Biochemist: The target is a bacterial dihydrofolate reductase: MRNVIYAINTTLDGCCDHIKFYPDEETMEYFMHLTRDADTFLYGRKTYQLMVPYWPDVVKNPSGDRKEDIEFAQAFDAVDKIIVFSQSLDSPEGNKTKIVRTGLQDEVLKLKQEQGKNILTGGVNIPSQLAELGLIDEYHIVVHPIVIGEGRRLFDGINLQEKLQLKLVESTVFKSGSVALRYLKQ

The starting design is a 63-residue minibinder: MESKQEKVFKIIRKFKRKHGIDKVRPPHEFFPYSFEQIVEELKEAIKKSGDKESLEELKKVLQ

This is the structural model for those sequences.
């Protein structure tokens, strides 16, 4: 059995796409460890197209990058499998990418029955669909001490048949005043 | 042939080496801003730096 992990940053007012700040060292380390603890990523097209062209290149050409970024890049590049849910991508890049066009629930249920490390998802659209299906086991939210008043609210427009009940199992306060919250799905 | 995204990311990494690591944020799944937002952040950083070479390089890629 494998856990599906969702990790994301928000402002204090819940915005996840307009966080205009430089991430502190503790926040980057937190996400690096989540990435290192996974062997599979679940992405949509946009997240795939942003992450995959960038991070492996940092490993190959680490000139001038921050230590924290190089460590994240190494964790990212070490993943065994990337699952991309997309109807528009025609050709996978590399040997580790699988494109899935339909049956998101069935694919994820199959992955969760296998042996392995954690399954990590990121972005907004695919994680919202996974949350609607009850397929996320852990929610890792880093809340930053910023009120921005604009942008996309986390889980905006999500369509739940019933509310998702979460149990807080860990909180970590960073020196910056940001707080990492670990919630388990009940 | 390199995608527009790959070309922009190379400009970002070259710019960071030249002007400082913290000037432009890398793409992250945990900070899911769009490619368009990444480009706007890079444009702002280039303008503040006065780096005309990087500006012309970016214009060529975005045309």
């Amino acid at each position: 059995m494998r856990n599906v992990i969702y990790a994301i940053n928000t402002t204090l007012d819940g915005c996840c796409d307009h966080i205009k700040f430089y991430p502190d060292e503790e926040t980057m380390e937190y996400f690096m460890h989540l990435t290192r603890d996974a062997d599979t990523f679940l992405y949509g097209r946009k997240t795939y197209q942003l992450m995959v062209p960038y991070w492996p290149d940092v490993v190959k050409n680490p000139s001038g990058d921050r230590k924290e970024d190089i460590e994240f890049a190494q964790a990212f590049d070490a993943v065994d499998k990337i699952i991309v849910f997309s109807q528009s991508l025609d050709s996978p890049e590399g040997n580790k990418t699988k494109i899935v066009r339909t049956g998101l629930q069935d694919e994820v249920l199959k992955l969760k029955q296998e042996q392995g490390k954690n399954i990590l998802t990121g972005g907004v659209n695919i994680p919202s669909q996974l949350a609607e299906l009850g397929l996320i086991d852990e929610y890792h939210i880093v809340v930053h001490p910023i009120v921005i008043g604009e942008g996309r609210r986390l889980f905006d427009g999500i369509n739940l048949q019933e509310k998702l009940q979460l149990k807080l199992v860990e909180s970590t306060v960073f020196k910056s005043g940001s707080v990492a919250l670990r919630y388990l799905k009940q | 042939m390199e995608s527009k995204q790959e070309k922009v990311f190379k400009i970002i990494r070259k710019f960071k080496r030249k002007h400082g690591i913290d000037k432009v944020r890398p793409p992250h799944e945990f900070f899911p801003y769009s490619f368009e937002q990444i480009v706007e952040e890079l444009k702002e950083a280039i303008k503040k730096s006065g780096d005309k070479e990087s500006l012309e390089e970016l214009k060529k890629v975005l045309q």

Where do they meet?

Structural biologist: All structures and binding outcomes here are computed, not measured. The binder's first helix lies against target Leu50, Pro53 and Tyr54. The following loop reaches in toward target Ala7, Asn9 and Leu120, and the second helix touches target Asp17 and Leu50.

Biochemist: The first trial is D22E+E29V+F35K+Q37N. What does it replace?

Structural biologist: In the binder's loop, Asp22 forms a salt bridge with target Arg66, and Glu29 hydrogen-bonds to target Tyr43 and Gly123. In its second helix, Phe35 touches target Leu50 and Gln37 bonds to the target's Asp17 backbone. Predicted binding is reduced, so the starting design remains the incumbent. No reliable pose emerges to explain why.

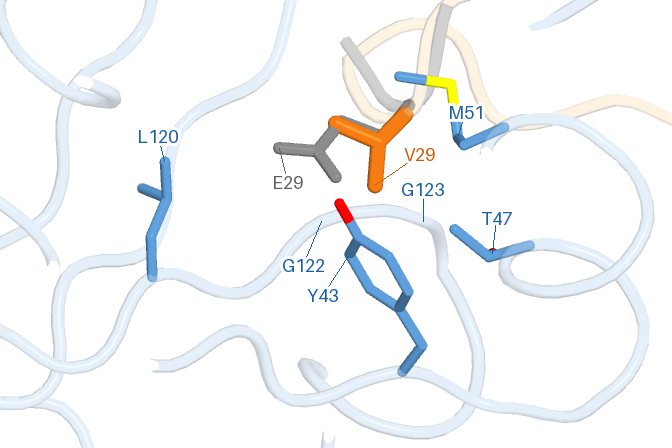
E29V near target Tyr43, Met51 and Gly123, with the old side chain gray, the new one orange and target residues blue. These views use one predicted model apiece and draw its polar contacts as dashes; a bond that most other predictions lack is treated as absent in the text.

Biochemist: What about R25P?

Structural biologist: Binder Arg25, in the loop, hydrogen-bonds to the backbone of target Ile19 and Phe21 and rests against Tyr22. Predicted binding is essentially unchanged, and the incumbent stays. Proline touches target Ile19, while binder Glu41 gains a salt bridge with target Lys20, perhaps offsetting the lost bonds.

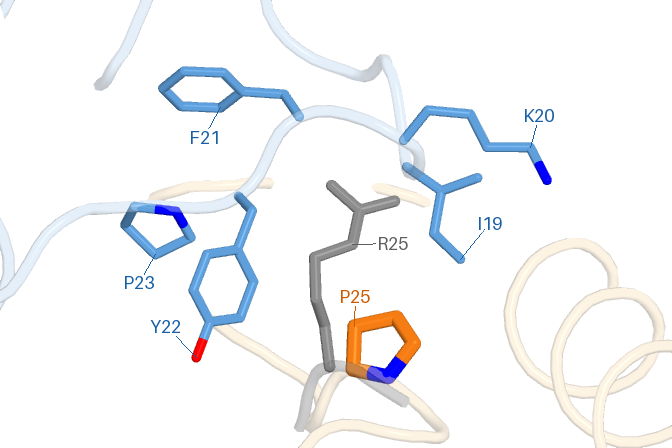
R25P beside target Ile19, Phe21 and Tyr22.

Biochemist: And I21A?

Structural biologist: This loop isoleucine lies against target Gly64, Asp65 and Arg66. The substitution is predicted to improve binding and is carried forward. Alanine keeps the latter two contacts. Binder Gln5 gains a hydrogen bond to the target's Gln49 backbone, though binder Phe35 leaves target Leu50. A smaller side chain may settle more easily against this polar target loop.

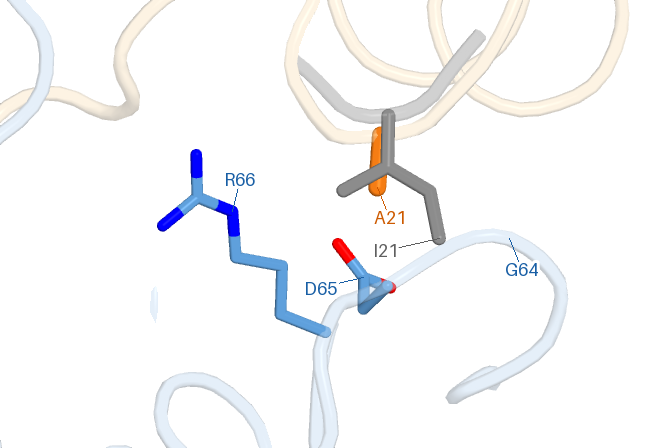
I21A beside target Gly64, Asp65 and Arg66.

Biochemist: How does E29W fare?

Structural biologist: Binder Glu29 sits against target Tyr43, Met51 and Gly122. The variant is expected to be a weaker binder and is dropped. Tryptophan keeps those neighbors and adds target Phe41, Thr47 and Leu120. The ring may crowd the pocket, but the contacts alone don't explain the loss.

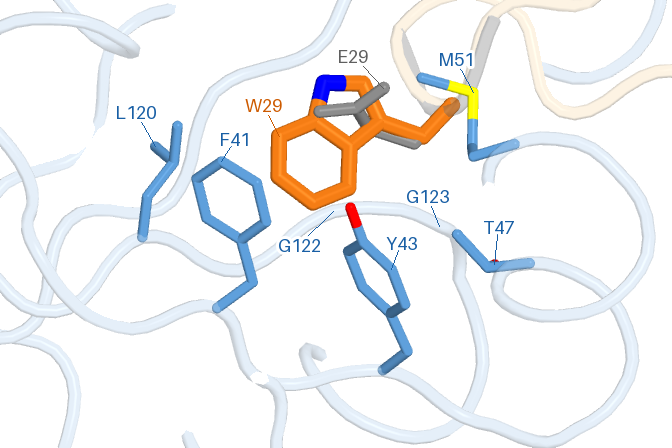
E29W among target Phe41, Tyr43, Thr47, Met51 and Leu120.

Biochemist: What happens with R17Y+V24M+R25F+F31N?

Structural biologist: Binder Arg17, in the first helix, touches target Ser63. In the binder's loop, Val24 grazes target Tyr22, Arg25 bonds to the target's Ile19 backbone, and Phe31 meets target Asn9, Ile19 and Pro23. The combination is predicted to bind far worse and is discarded. Its placement is uncertain. Losing an aromatic contact and a hydrogen bond could matter, but no substitution can be singled out.

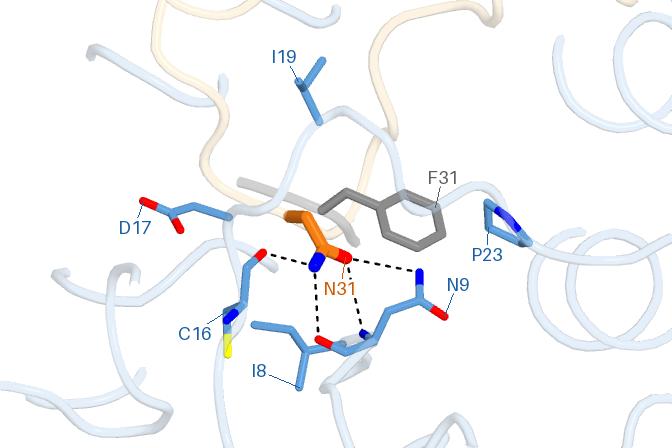
F31N near target Asn9, Ile19 and Pro23.

Biochemist: And E29P+Y33A?

Structural biologist: Binder Glu29 occupies the pocket by target Tyr43 and Met51, while binder Tyr33, also in the loop, only brushes target Asp17 and Leu50. Predicted binding is about the same, so the incumbent stands. Proline keeps the backbone hydrogen bond to target Gly123 and reaches Phe72, and alanine remains peripheral. This suggests that binder position 29 can do without a charge.

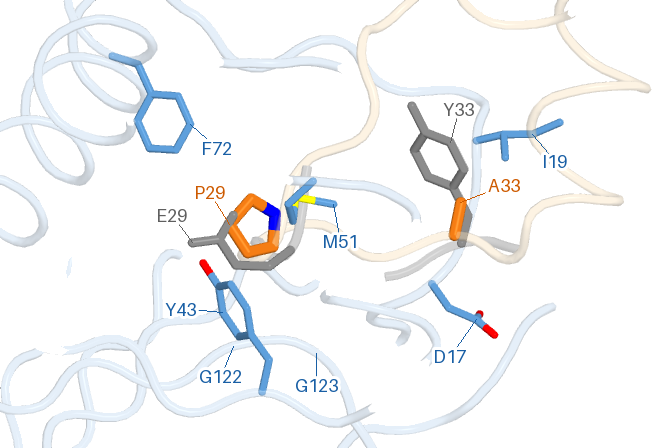
E29P+Y33A with target Ile19, Tyr43, Met51 and Phe72.

Biochemist: What does R13F+K16W do?

Structural biologist: Both sit in the first helix. Binder Arg13 forms salt bridges with target Asp57 and Asp65 and bonds to the target backbone, while binder Lys16 hydrogen-bonds to target Tyr22. The pair is computed to be strongly unfavorable and is not kept. There is no dependable pose, but aromatic rings probably suit this acidic patch poorly.

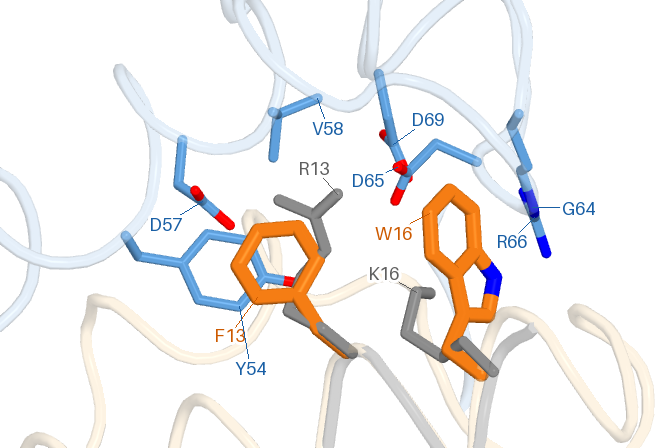
R13F+K16W laid onto the earlier design's pose, near target Tyr54, Asp57, Asp65 and Asp69.

Biochemist: How about A21S+H28G?

Structural biologist: Binder Ala21 touches target Asp65 and Arg66, and binder His28, further along the loop, contacts target Met28, Trp55 and Phe72. Together the substitutions are predicted to impair binding, so neither is adopted. Serine retains only target Arg66, and glycine just skims target Met51. Lost packing or a more flexible loop could be responsible.

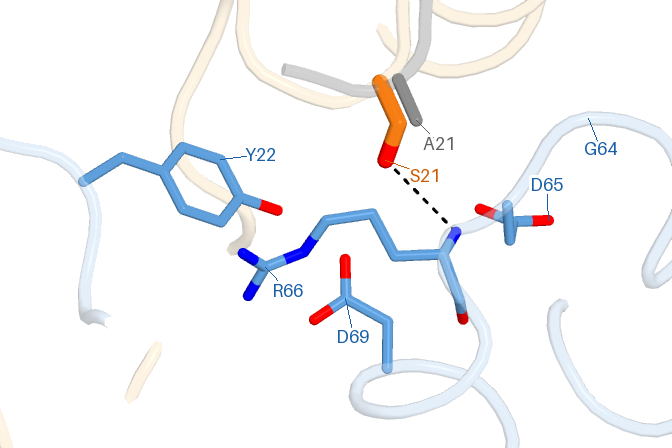
A21S near target Asp65 and Arg66.

Biochemist: What about Q5E?

Structural biologist: Binder Gln5, in the first helix, hydrogen-bonds to the target's Gln49 backbone. Predicted binding is improved, giving a new incumbent. Glutamate itself hardly reaches target Gln49 and Leu50, but binder Glu6, Glu29 and Tyr33 gain contacts with target Pro53, Gly122 and Ile19, respectively. The benefit may therefore be indirect.

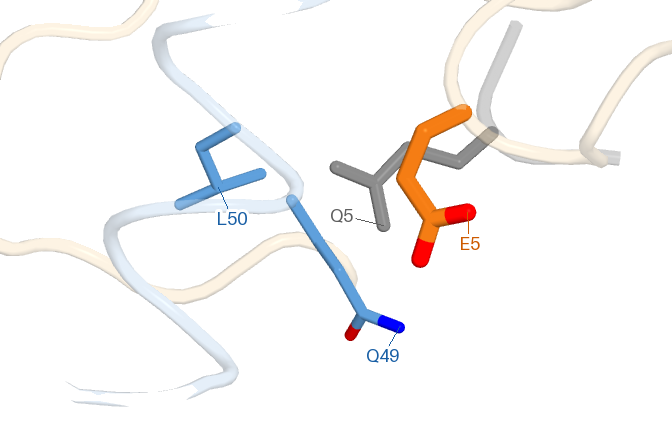
Q5E beside target Gln49 and Leu50.

Biochemist: And R13I+F31V?

Structural biologist: Binder Arg13 pairs with target Asp57 and Asp65, and binder Phe31 lies against target Asn9, Phe21 and Pro23. This variant is expected to be a much weaker binder and is set aside. Isoleucine touches target Pro53 and Tyr54 but cannot form salt bridges, and valine scarcely reaches target Asn9. The pose shifts, taking binder Phe9 off target Pro53 and Tyr54. Either substitution may have removed an anchor.

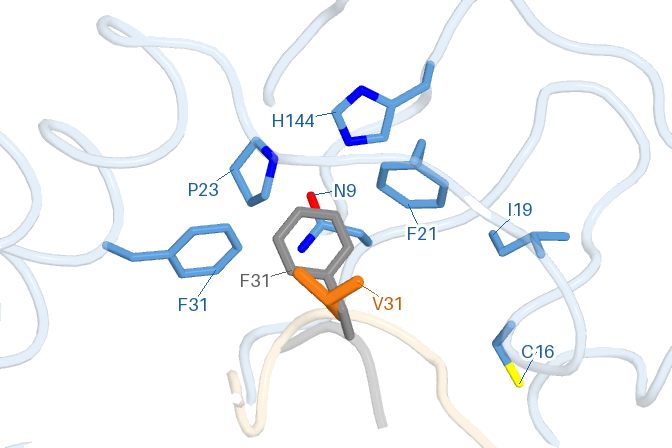
F31V near target Asn9, Phe21 and Pro23.

Biochemist: What comes of E6Y+K16R+Y33A+E41N?

Structural biologist: Binder Glu6 touches target Pro53, and binder Lys16 only grazes target Tyr22, Asp65, Asp69 and their neighbors. Binder Tyr33 meets target Ile19, while Glu41, in the binder's second helix, has no consistent partner. The set is predicted to bind better and becomes the incumbent.

The new tyrosine keeps target Pro53 and hydrogen-bonds to Asp57. Arginine forms salt bridges with target Asp65 and Asp69 and bonds to Tyr22, while alanine and asparagine both touch target Ile19. Arginine's broad charged group plausibly spans the acids better than lysine can, though its share of the gain is not isolated.

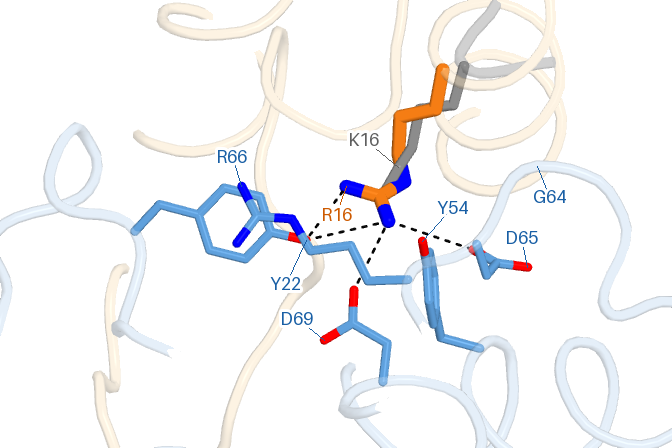
K16R among target Tyr22, Asp65 and Asp69.

Biochemist: What does H28G do alone?

Structural biologist: Binder His28 now rests on target Met28 and Trp55. Predicted binding is effectively unchanged, and the incumbent is retained. Glycine only skims target Met51, so the histidine ring seems dispensable here. That casts suspicion on A21S in the earlier pair, although the background differs and histidine then also touched target Phe72.

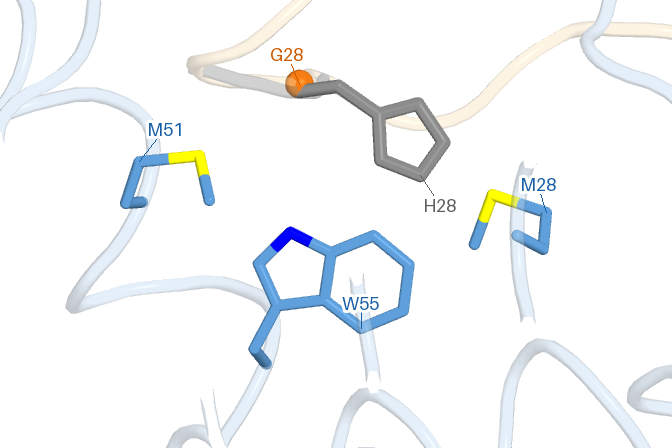
H28G near target Met28, Met51 and Trp55.

Biochemist: And P27A?

Structural biologist: This loop proline nestles against target Leu50 and Tyr54, and its backbone hydrogen-bonds to target Trp55. Predicted binding is sharply reduced, so proline stays. Alanine preserves the hydrogen bond and the leucine contact but loses target Tyr54. Proline's ring probably both covers that tyrosine and holds the loop in shape.

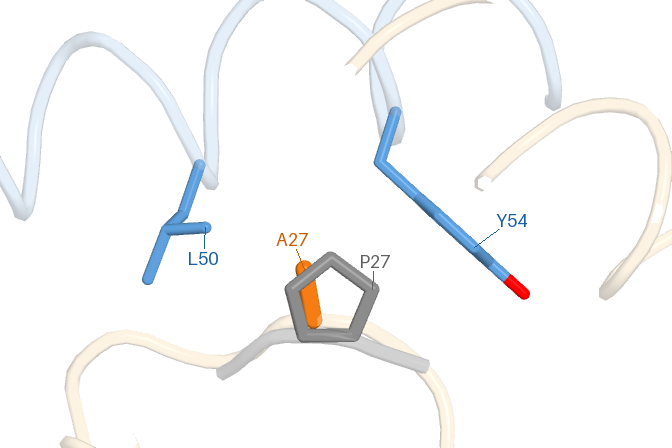
P27A beside target Leu50 and Tyr54.

Biochemist: How does I12M+H28S turn out?

Structural biologist: Binder Ile12, in the first helix, just brushes target Tyr54, and binder His28 contacts target Met28 and Trp55. The pair is computed to be favorable and is carried forward. Methionine now lies against target Tyr54, while serine makes only glancing contact with target Met51. Methionine's longer reach is a plausible reason, but neither substitution is tried alone.

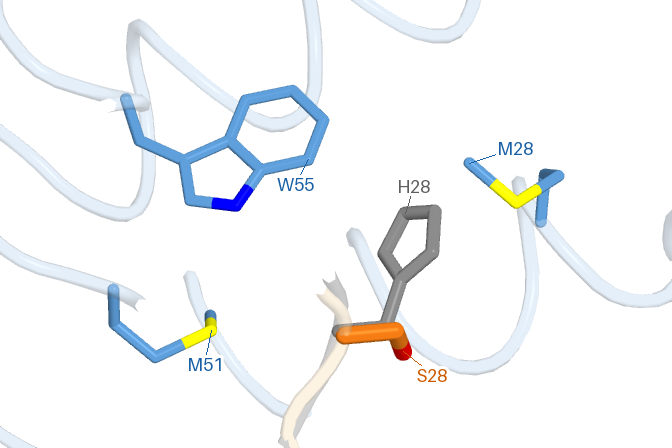
H28S near target Met28, Met51 and Trp55.

Biochemist: What about E5N+F30I?

Structural biologist: Binder Glu5 touches target Gln49. Binder Phe30, in the loop, fills a pocket lined by the target's Ala7, Phe31, Phe72 and Leu120. The variant is predicted to bind far worse and is rejected. Asparagine bonds to the target's Gln49 backbone. Isoleucine keeps the backbone bonds to target Asn9 but loses Phe72 and Leu120. Binder Met12 also leaves target Tyr54, and binder Arg16 loses its salt bridge to target Asp65. An underfilled pocket is a likely cause, though E5N could contribute.

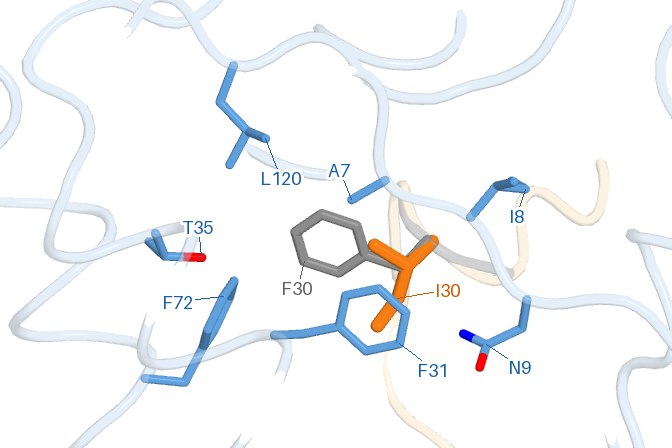
F30I among target Ala7, Phe31, Phe72 and Leu120.

Biochemist: Which design is best overall?

Structural biologist: The one carrying Q5E+E6Y+I12M+K16R+I21A+H28S+Y33A+E41N. It is predicted to bind far better than the start, with a confidently modelled interface. Its sequence is: MESKEYKVFKIMRKFRRKHGADKVRPPSEFFPASFEQIVENLKEAIKKSGDKESLEELKKVLQ

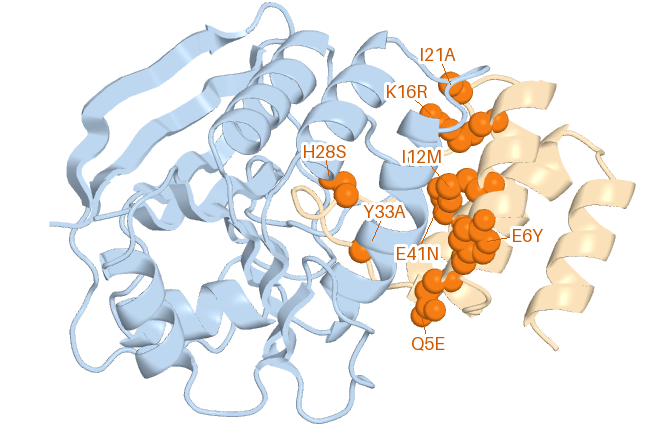
The final complex, with the target pale blue, the binder pale orange and side chains that differ from the start as orange spheres.

Biochemist: So what does this target want from a binder?

Structural biologist: The predictions favor a loop with proline at binder position 27, against target Leu50 and Tyr54, and phenylalanines at 30 and 31, in the hydrophobic pocket and beside target Asn9. On the first helix, they favor arginines at 13 and 16 facing target Asp57, Asp65 and Asp69, with binder Phe9 and Met12 covering target Tyr54. Alanine suits binder position 21 and glutamate position 5. Those two and the proline are supported by single substitutions, while the rest is inferred from combinations and contacts.

Binder position 28 can be small, 25 tolerates proline, and so does 29 alongside Y33A. The predictions argue against tryptophan at 29, alanine at 27, and combinations that make 13 hydrophobic or shrink the rings at 30 or 31.